# Minibinder design review: an Agaricales glutathione transferase

The target is a glutathione transferase from Agaricales.

Target sequence: MVLKLFGMPMATCARRVATILVEKKVPFEFVLVDFSKAEHKSPAYLASQPFGQVPYIDDEGFILYESRAICRYIEDKYPNQGTPLVPTDSQGKALFEQAASIEYSNFDPFCSKAVAEMVFKPMGGQASNKAVFDELIETLSARLDVYESILGNQRYLAGNEVTLAD

Starting minibinder: QPWILRVPRPDIGRTLEVPIDAGSLKEALRKLLAAIEETGGHPLVVISALFFLRRYIRNRKRQ

Predicted structure:
Amino acid sequence: MVLKLFGMPMATCARRVATILVEKKVPFEFVLVDFSKAEHKSPAYLASQPFGQVPYIDDEGFILYESRAICRYIEDKYPNQGTPLVPTDSQGKALFEQAASIEYSNFDPFCSKAVAEMVFKPMGGQASNKAVFDELIETLSARLDVYESILGNQRYLAGNEVTLAD
Amino acid sequence: QPWILRVPRPDIGRTLEVPIDAGSLKEALRKLLAAIEETGGHPLVVISALFFLRRYIRNRKRQ
Repeated sequence: MVLKLFGMPMATCARRVATILVEKKVPFEFVLVDFSKAEHKSPAYLASQPFGQVPYIDDEGFILYESRAICRYIEDKYPNQGTPLVPTDSQGKALFEQAASIEYSNFDPFCSKAVAEMVFKPMGGQASNKAVFDELIETLSARLDVYESILGNQRYLAGNEVTLAD
Repeated sequence: QPWILRVPRPDIGRTLEVPIDAGSLKEALRKLLAAIEETGGHPLVVISALFFLRRYIRNRKRQ
């Protein structure tokens, strides 16, 4: 049996996991979760992903959710296959984790909420609120000023981290 | 070489291509927001633009 990735094609987190599986040359089956029928809120789905979110994986009975945890699991399980995605030295790993934490805390919440506002709310029959979208973008814009300053003063080990994200 | 936002638009039978030639991250964001507005907030454009921004940020220092 091959690893199953439960998700939807438009979801950023599901794309993150799919990208890693492809980069690591891990065969997998994509199992579509139908949001239009609220499959992600069904009792059967919640037994595997209790927050009713995508993605999760089923690796021969091992259920794991949280896309970043999934990516670490895949990197650890296939360290010598495909593209190496995490540095092996102590300081390189620390800088990788710092960059991942910055993205998780300072970018992802605003990007994800902006997509939810303009894409997923209308898919669920609710109108987008432009004022909410604009506020999220304003916050994101301020975060980019900080990120620009950081990049201007440092070289990044971002090559492997960039590959993980896309 | 400029970065290009590419958004498949099956509804109009083509792929939108928007060059993002920006000197800063805020300039790149502004150009991505302009593309979103020109399409009336089309879902594929919104998703693609924000996914592009994430990739753009991560790749700026690989030059």

All structures and outcomes described here are computed predictions, and none has been confirmed by experiment.

## Contacting and peripheral positions on the two binder helices

The first mutant carries Glu37→Asp on binder helix 1, where the glutamate makes no stable contact with the target. The prediction is essentially no gain and no loss, so the starting design remains the current lead. Aspartate finds no lasting partner either, and shortening an unengaged side chain while keeping its charge probably changes little.

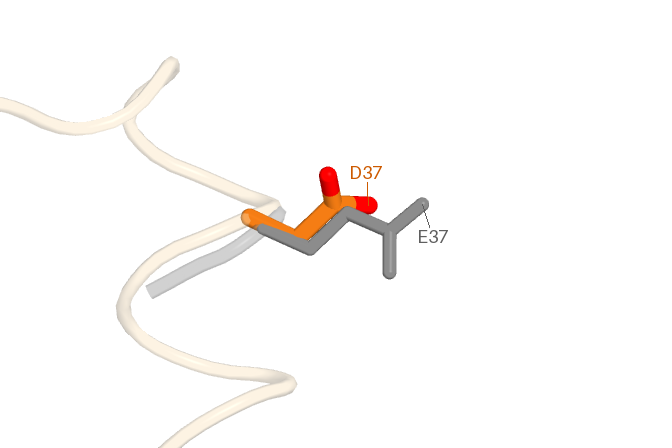
Glu37→Asp, with the old side chain gray and the new one orange; target residues, blue in the close-ups, are too distant to appear here. Only one of the repeated predictions is pictured each time, with dashes for its possible hydrogen bonds; only those that persist from model to model count as bonds in the text.

Arg55→Ile replaces a residue on binder helix 2 that also lacks a consistent target partner. Of the two designs, the better predicted binder is the current lead, by a wide margin. The mutant cannot be placed reliably on the target. Direct contacts do not explain this, though a β-branched, hydrophobic side chain may disturb the binder's own helix.

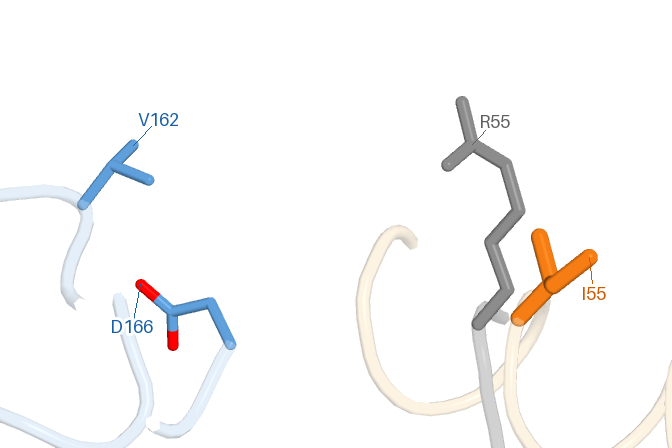
Arg55→Ile, shown with target Val162 and Asp166.

Ile47→Met alters a helix 2 residue that rests against target Met10 and Val119. The modelled complex binds far less tightly than that of the current lead, and Ile47 stays. No dependable binding arrangement emerges. Both residues are hydrophobic, so the likely difference is shape, with compact isoleucine fitting where the longer, more flexible methionine does not.

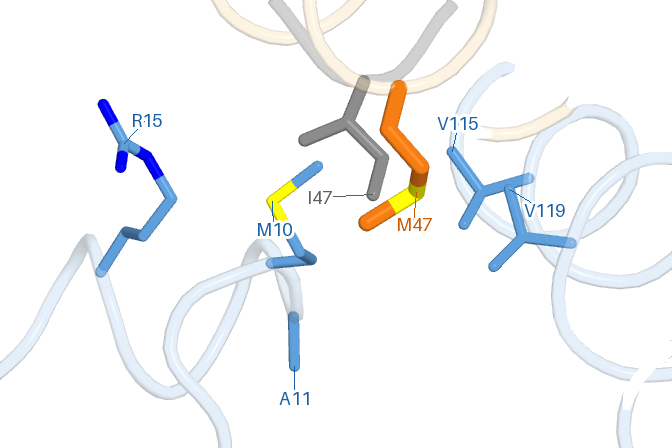
Ile47→Met among target Met10, Ala11, Arg15, Val115 and Val119.

Lys26→His replaces a helix 1 lysine that lies against target Asp145 and forms a salt bridge with it. In the prediction, the change seems to hurt badly, and it is set aside. The binder's position on the target becomes uncertain. Histidine is shorter and mostly uncharged at neutral pH, so it probably cannot maintain the pairing with the aspartate.

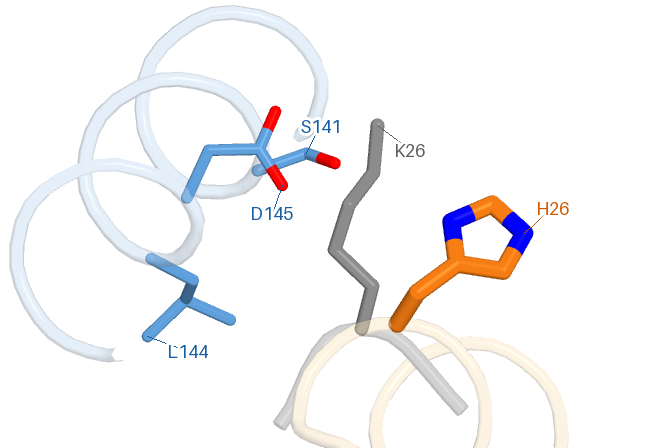
Lys26→His, overlaid on the earlier design's pose, with target Ser141, Leu144 and Asp145.

Next door, Leu25→Phe enlarges a binder residue that nestles against target Leu144, Tyr147 and Glu148, with a backbone hydrogen bond to that glutamate. Predicted affinity falls sharply relative to the current lead, which keeps its leucine. The mutant has no well-defined docking position. A rigid aromatic ring may be too bulky for this stretch of target helix.

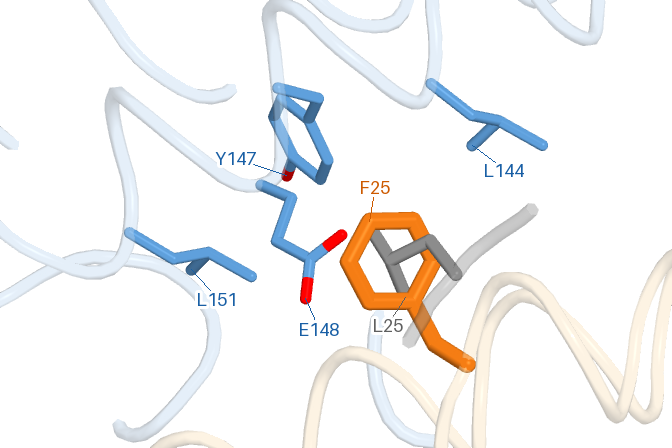
Leu25→Phe beside target Leu144, Tyr147, Glu148 and Leu151.

Leu53→Val shortens a helix 2 side chain that also touches target Leu144. This mutant is dropped, as it is expected to bind much worse. Its placement is too uncertain for new contacts to be read. Valine has less reach than leucine and is less comfortable in a helix, and either could account for the loss.

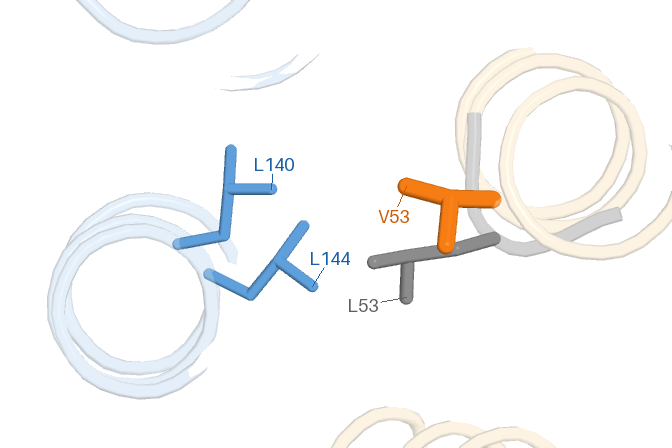
Leu53→Val with target Leu140 and Leu144.

Leu33→Ile moves the branch point of a helix 1 side chain that sits against target Phe133 and Ile137. Between the current lead and this mutant, the better predicted binder is the mutant, and Ile33 is carried forward. Isoleucine keeps both partners, while binder Leu29 gains contact with target Ile137 and Leu140. Helix 1 appears to settle more snugly on this hydrophobic patch, enough to outweigh a new approach of binder Glu37 to the like-charged target Asp134.

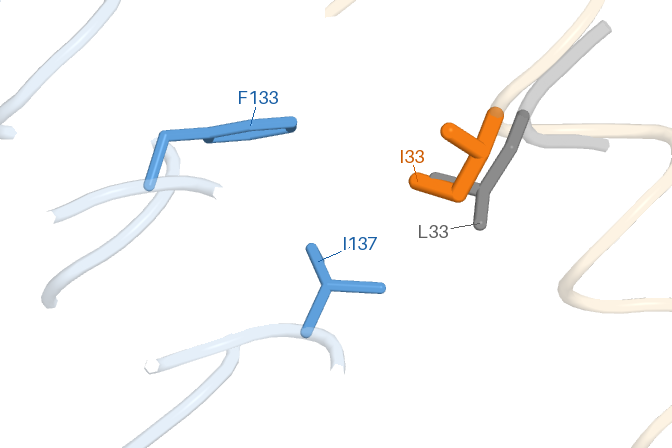
Leu33→Ile next to target Phe133 and Ile137.

## The charged rim

Arg58→Lys exchanges one basic residue for another on helix 2, where the arginine of the current lead leans on target Thr163. The resulting complex is computed to bind about as tightly as before, so Arg58 is retained. Lysine touches target Asp166 instead. Trading partners at so little cost suggests that neither contact is decisive.

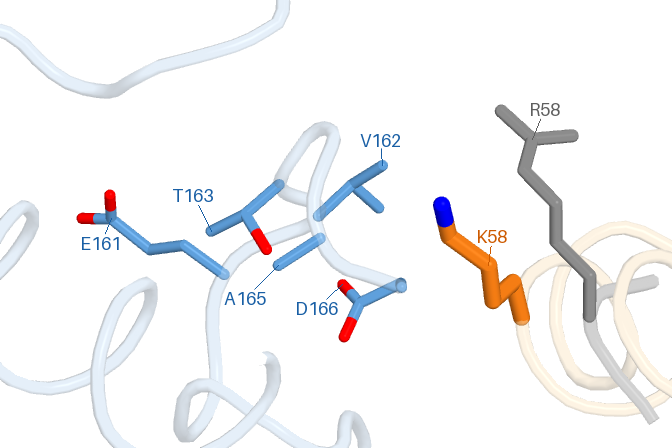
Arg58→Lys near target Glu161, Val162, Thr163, Ala165 and Asp166.

Arg60→Asp reverses the charge of a helix 2 residue that forms a salt bridge with target Glu148. The replacement seems to hurt predicted binding and is not kept. Aspartate has no regular target partner, although binder Leu53 now touches target Leu140 and binder Arg54 lies against target Asp108. Those additions apparently do not make up for losing the link to the glutamate, which a short acidic side chain is poorly suited to engage.

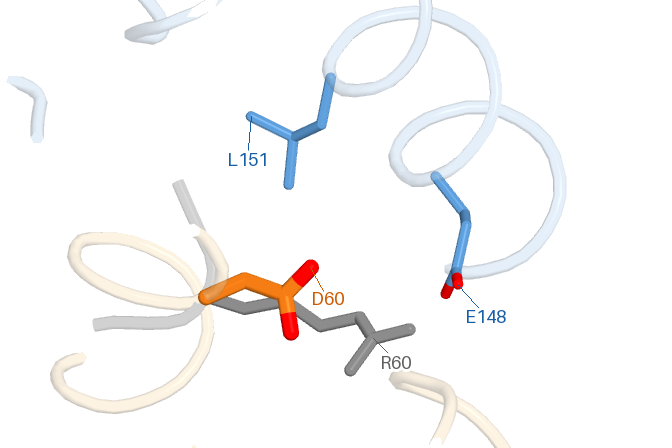
Arg60→Asp with target Glu148 and Leu151.

Lys26→Arg returns to the binder lysine paired with target Asp145. Computed affinity rises, and the mutant becomes the current lead, carrying Arg26 alongside Ile33. Arginine preserves the packing and salt bridge with target Asp145, adds a salt bridge to target Glu138 and rests against target Ser141. Its longer reach and broad guanidinium group probably serve this acidic stretch better than lysine's single amine.

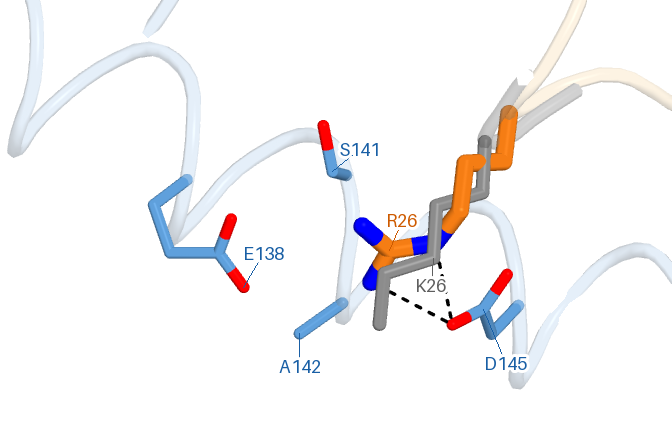
Lys26→Arg alongside target Glu138, Ser141, Ala142 and Asp145.

Arg26→Met then puts a neutral chain in place of the arginine that engages target Glu138, Ser141 and Asp145. This one is discarded, with far worse binding predicted. No trustworthy model of the complex results. Methionine is long but cannot form a salt bridge, which, together with the histidine result, suggests that this position needs a positive charge as well as reach.

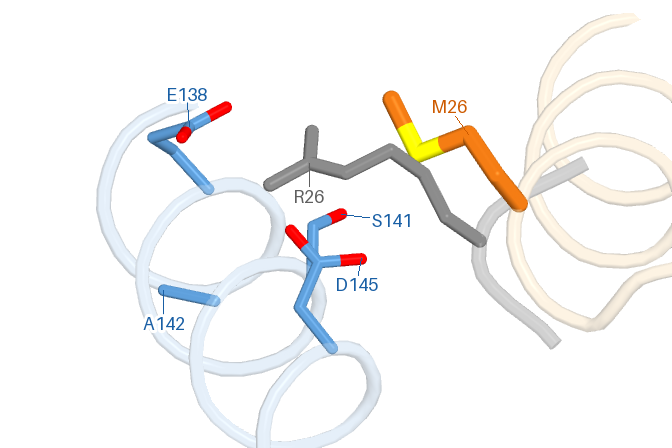
Arg26→Met, overlaid on the earlier design's pose, with target Glu138, Ser141, Ala142 and Asp145.

Arg60→Val removes a binder arginine that, in the current lead, pairs with target Glu148 and makes a backbone hydrogen bond with target Arg155, close to that residue's positive charge. Of the two, the current lead is by far the better predicted binder, and Arg60 stays. Valine holds no persistent contact with the target. Like aspartate, it is probably too short to engage the glutamate, and any relief from charge repulsion seems not to compensate.

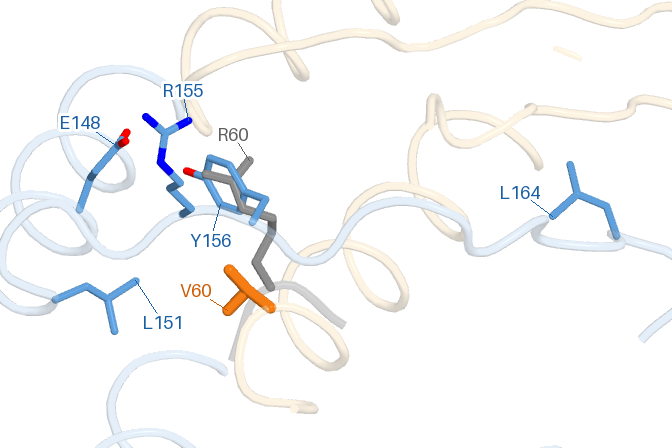
Arg60→Val amid target Glu148, Leu151, Arg155, Tyr156 and Leu164.

## The hydrophobic middle of helix 2

Phe51→Pro takes away a binder ring that lies against target Thr12 and Arg15. The complex is modelled as binding less tightly than that of the current lead, so the phenylalanine remains. Proline makes no sustained target contact, and binder Arg54 loses its packing against target Thr12, although binder Leu50 picks up target Cys111. The missing ring and proline's tendency to distort a helix are both plausible causes.

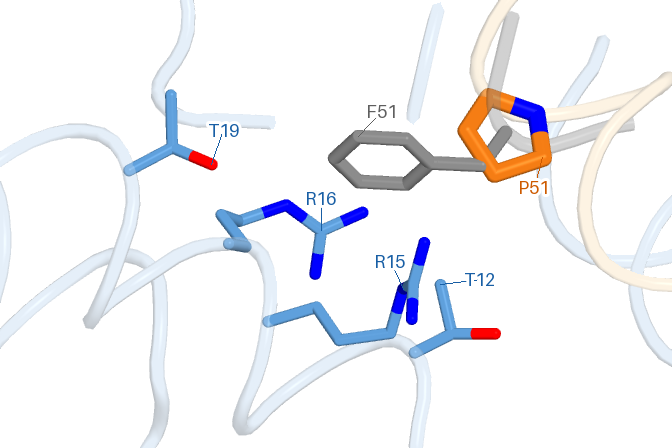
Phe51→Pro with target Thr12, Arg15, Arg16 and Thr19.

Leu50→Phe puts a ring where the binder's leucine meets target Ala114 and Val115. The change seems to help predicted binding, and Phe50 joins Arg26 and Ile33 in the current lead. The ring keeps both partners and extends to target Cys111 and Ile137, while binder Leu53 and Arg54 gain contact with target Phe107. It probably fills hydrophobic space that leucine leaves open. That apparently outweighs losing the salt bridge from binder Arg26 to target Glu138 and the contact of binder Ile57 with target Leu144.

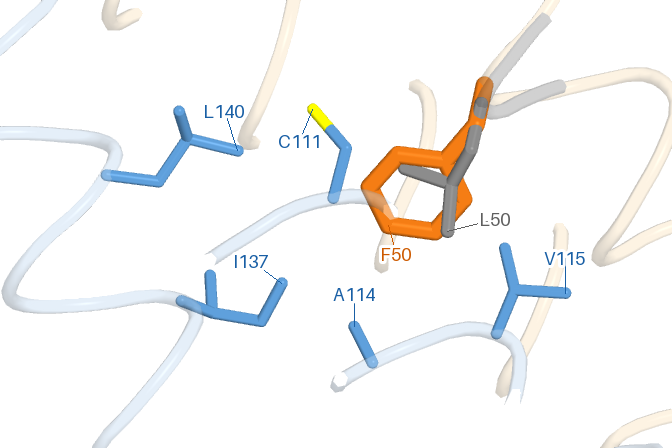
Leu50→Phe among target Cys111, Ala114, Val115, Ile137 and Leu140.

## The edge around target Glu148 and Leu151

Lys61→Arg changes a helix 2 residue that rests on target Leu151. Predicted affinity roughly matches that of the current lead, which keeps Lys61. Arginine still touches target Leu151, reaches target Leu157 and forms a salt bridge with target Asp166. The added contacts do not explain the flat result, though a salt bridge at the edge of an interface may be worth little in competition with water.

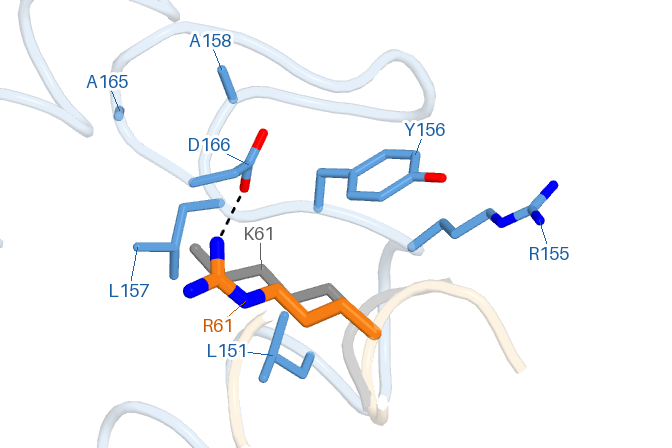
Lys61→Arg with nearby target residues, including Leu151, Leu157 and Asp166.

Arg60→Tyr places a neutral aromatic residue where the binder's arginine forms its salt bridge with target Glu148. This mutant is a keeper, predicted to bind better, and it becomes the current lead. Tyrosine both hydrogen bonds to the glutamate and lies against it. Binder Leu25 also gains contact with target Tyr147, while binder Arg62 comes near the like-charged target Arg155. Set beside aspartate and valine, the result suggests that position 60 needs reach and a hydrogen bond donor more than a positive charge.

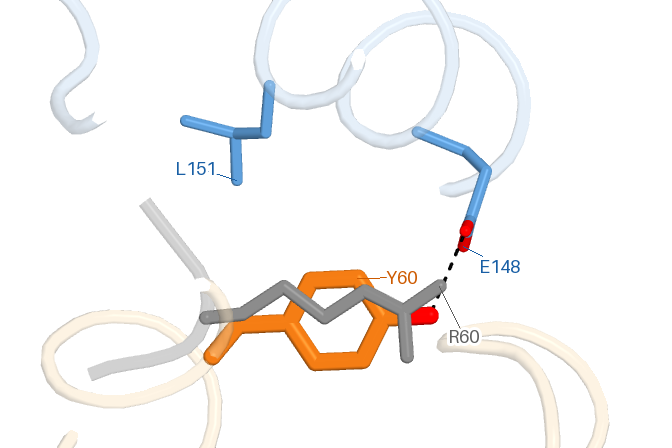
Arg60→Tyr beside target Glu148 and Leu151.

## The interface as a whole

The best design of the series carries Lys26→Arg/Leu33→Ile/Leu50→Phe/Arg60→Tyr. It is predicted to bind far better than the starting design, and its interface is modelled with confidence.

Final sequence: QPWILRVPRPDIGRTLEVPIDAGSLREALRKLIAAIEETGGHPLVVISAFFFLRRYIRNYKRQ

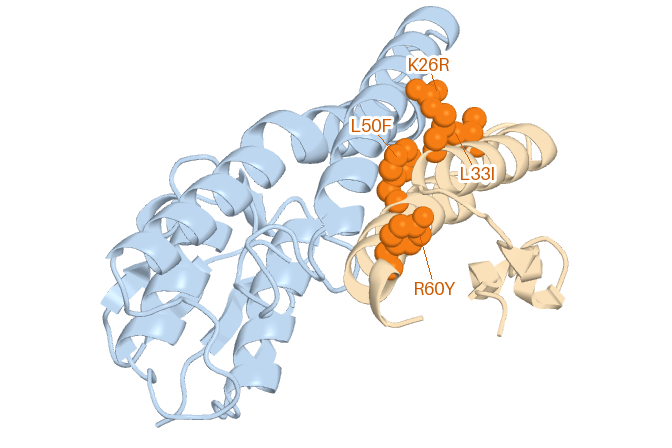
The whole final complex, with the target pale blue, the binder pale orange and the side chains that differ from the start as orange spheres.

The predictions favor a closely fitted hydrophobic face spread over both binder helices. On helix 1, Leu25, Leu29 and Ile33 follow the target helix from Phe133 to Glu148. On helix 2, Pro43, Val46 and Ile47 gather around target Val119, Phe50 spans target Cys111, Ala114, Val115 and Ile137, and Phe51 covers target Met10, Thr12 and Arg15. Binder Leu53 and Ile57 meet target Phe107. Shape appears to matter site by site: an aromatic ring is favored over leucine at binder position 50, leucine over a ring at 25, and isoleucine over the alternatives tried at 33 and 47.

Around this face, the predictions favor long side chains that engage the target's acidic residues. Binder position 26 calls for a positive charge, preferably arginine, facing target Asp145, and position 60 for a long hydrogen bond donor, preferably tyrosine, facing target Glu148. Binder Arg54 pairs with target Glu103 and Asp108, although no mutant tests its contribution. Replacements that preserve charge at binder positions 37, 58 and 61 make little predicted difference.

On the binder, the predictions argue against uncharged residues at 26, short side chains at 53 and 60, extra bulk at 25, methionine at 47 and proline at 51. They also favor keeping Arg55, where isoleucine is very costly even though the arginine has no stable partner on the target.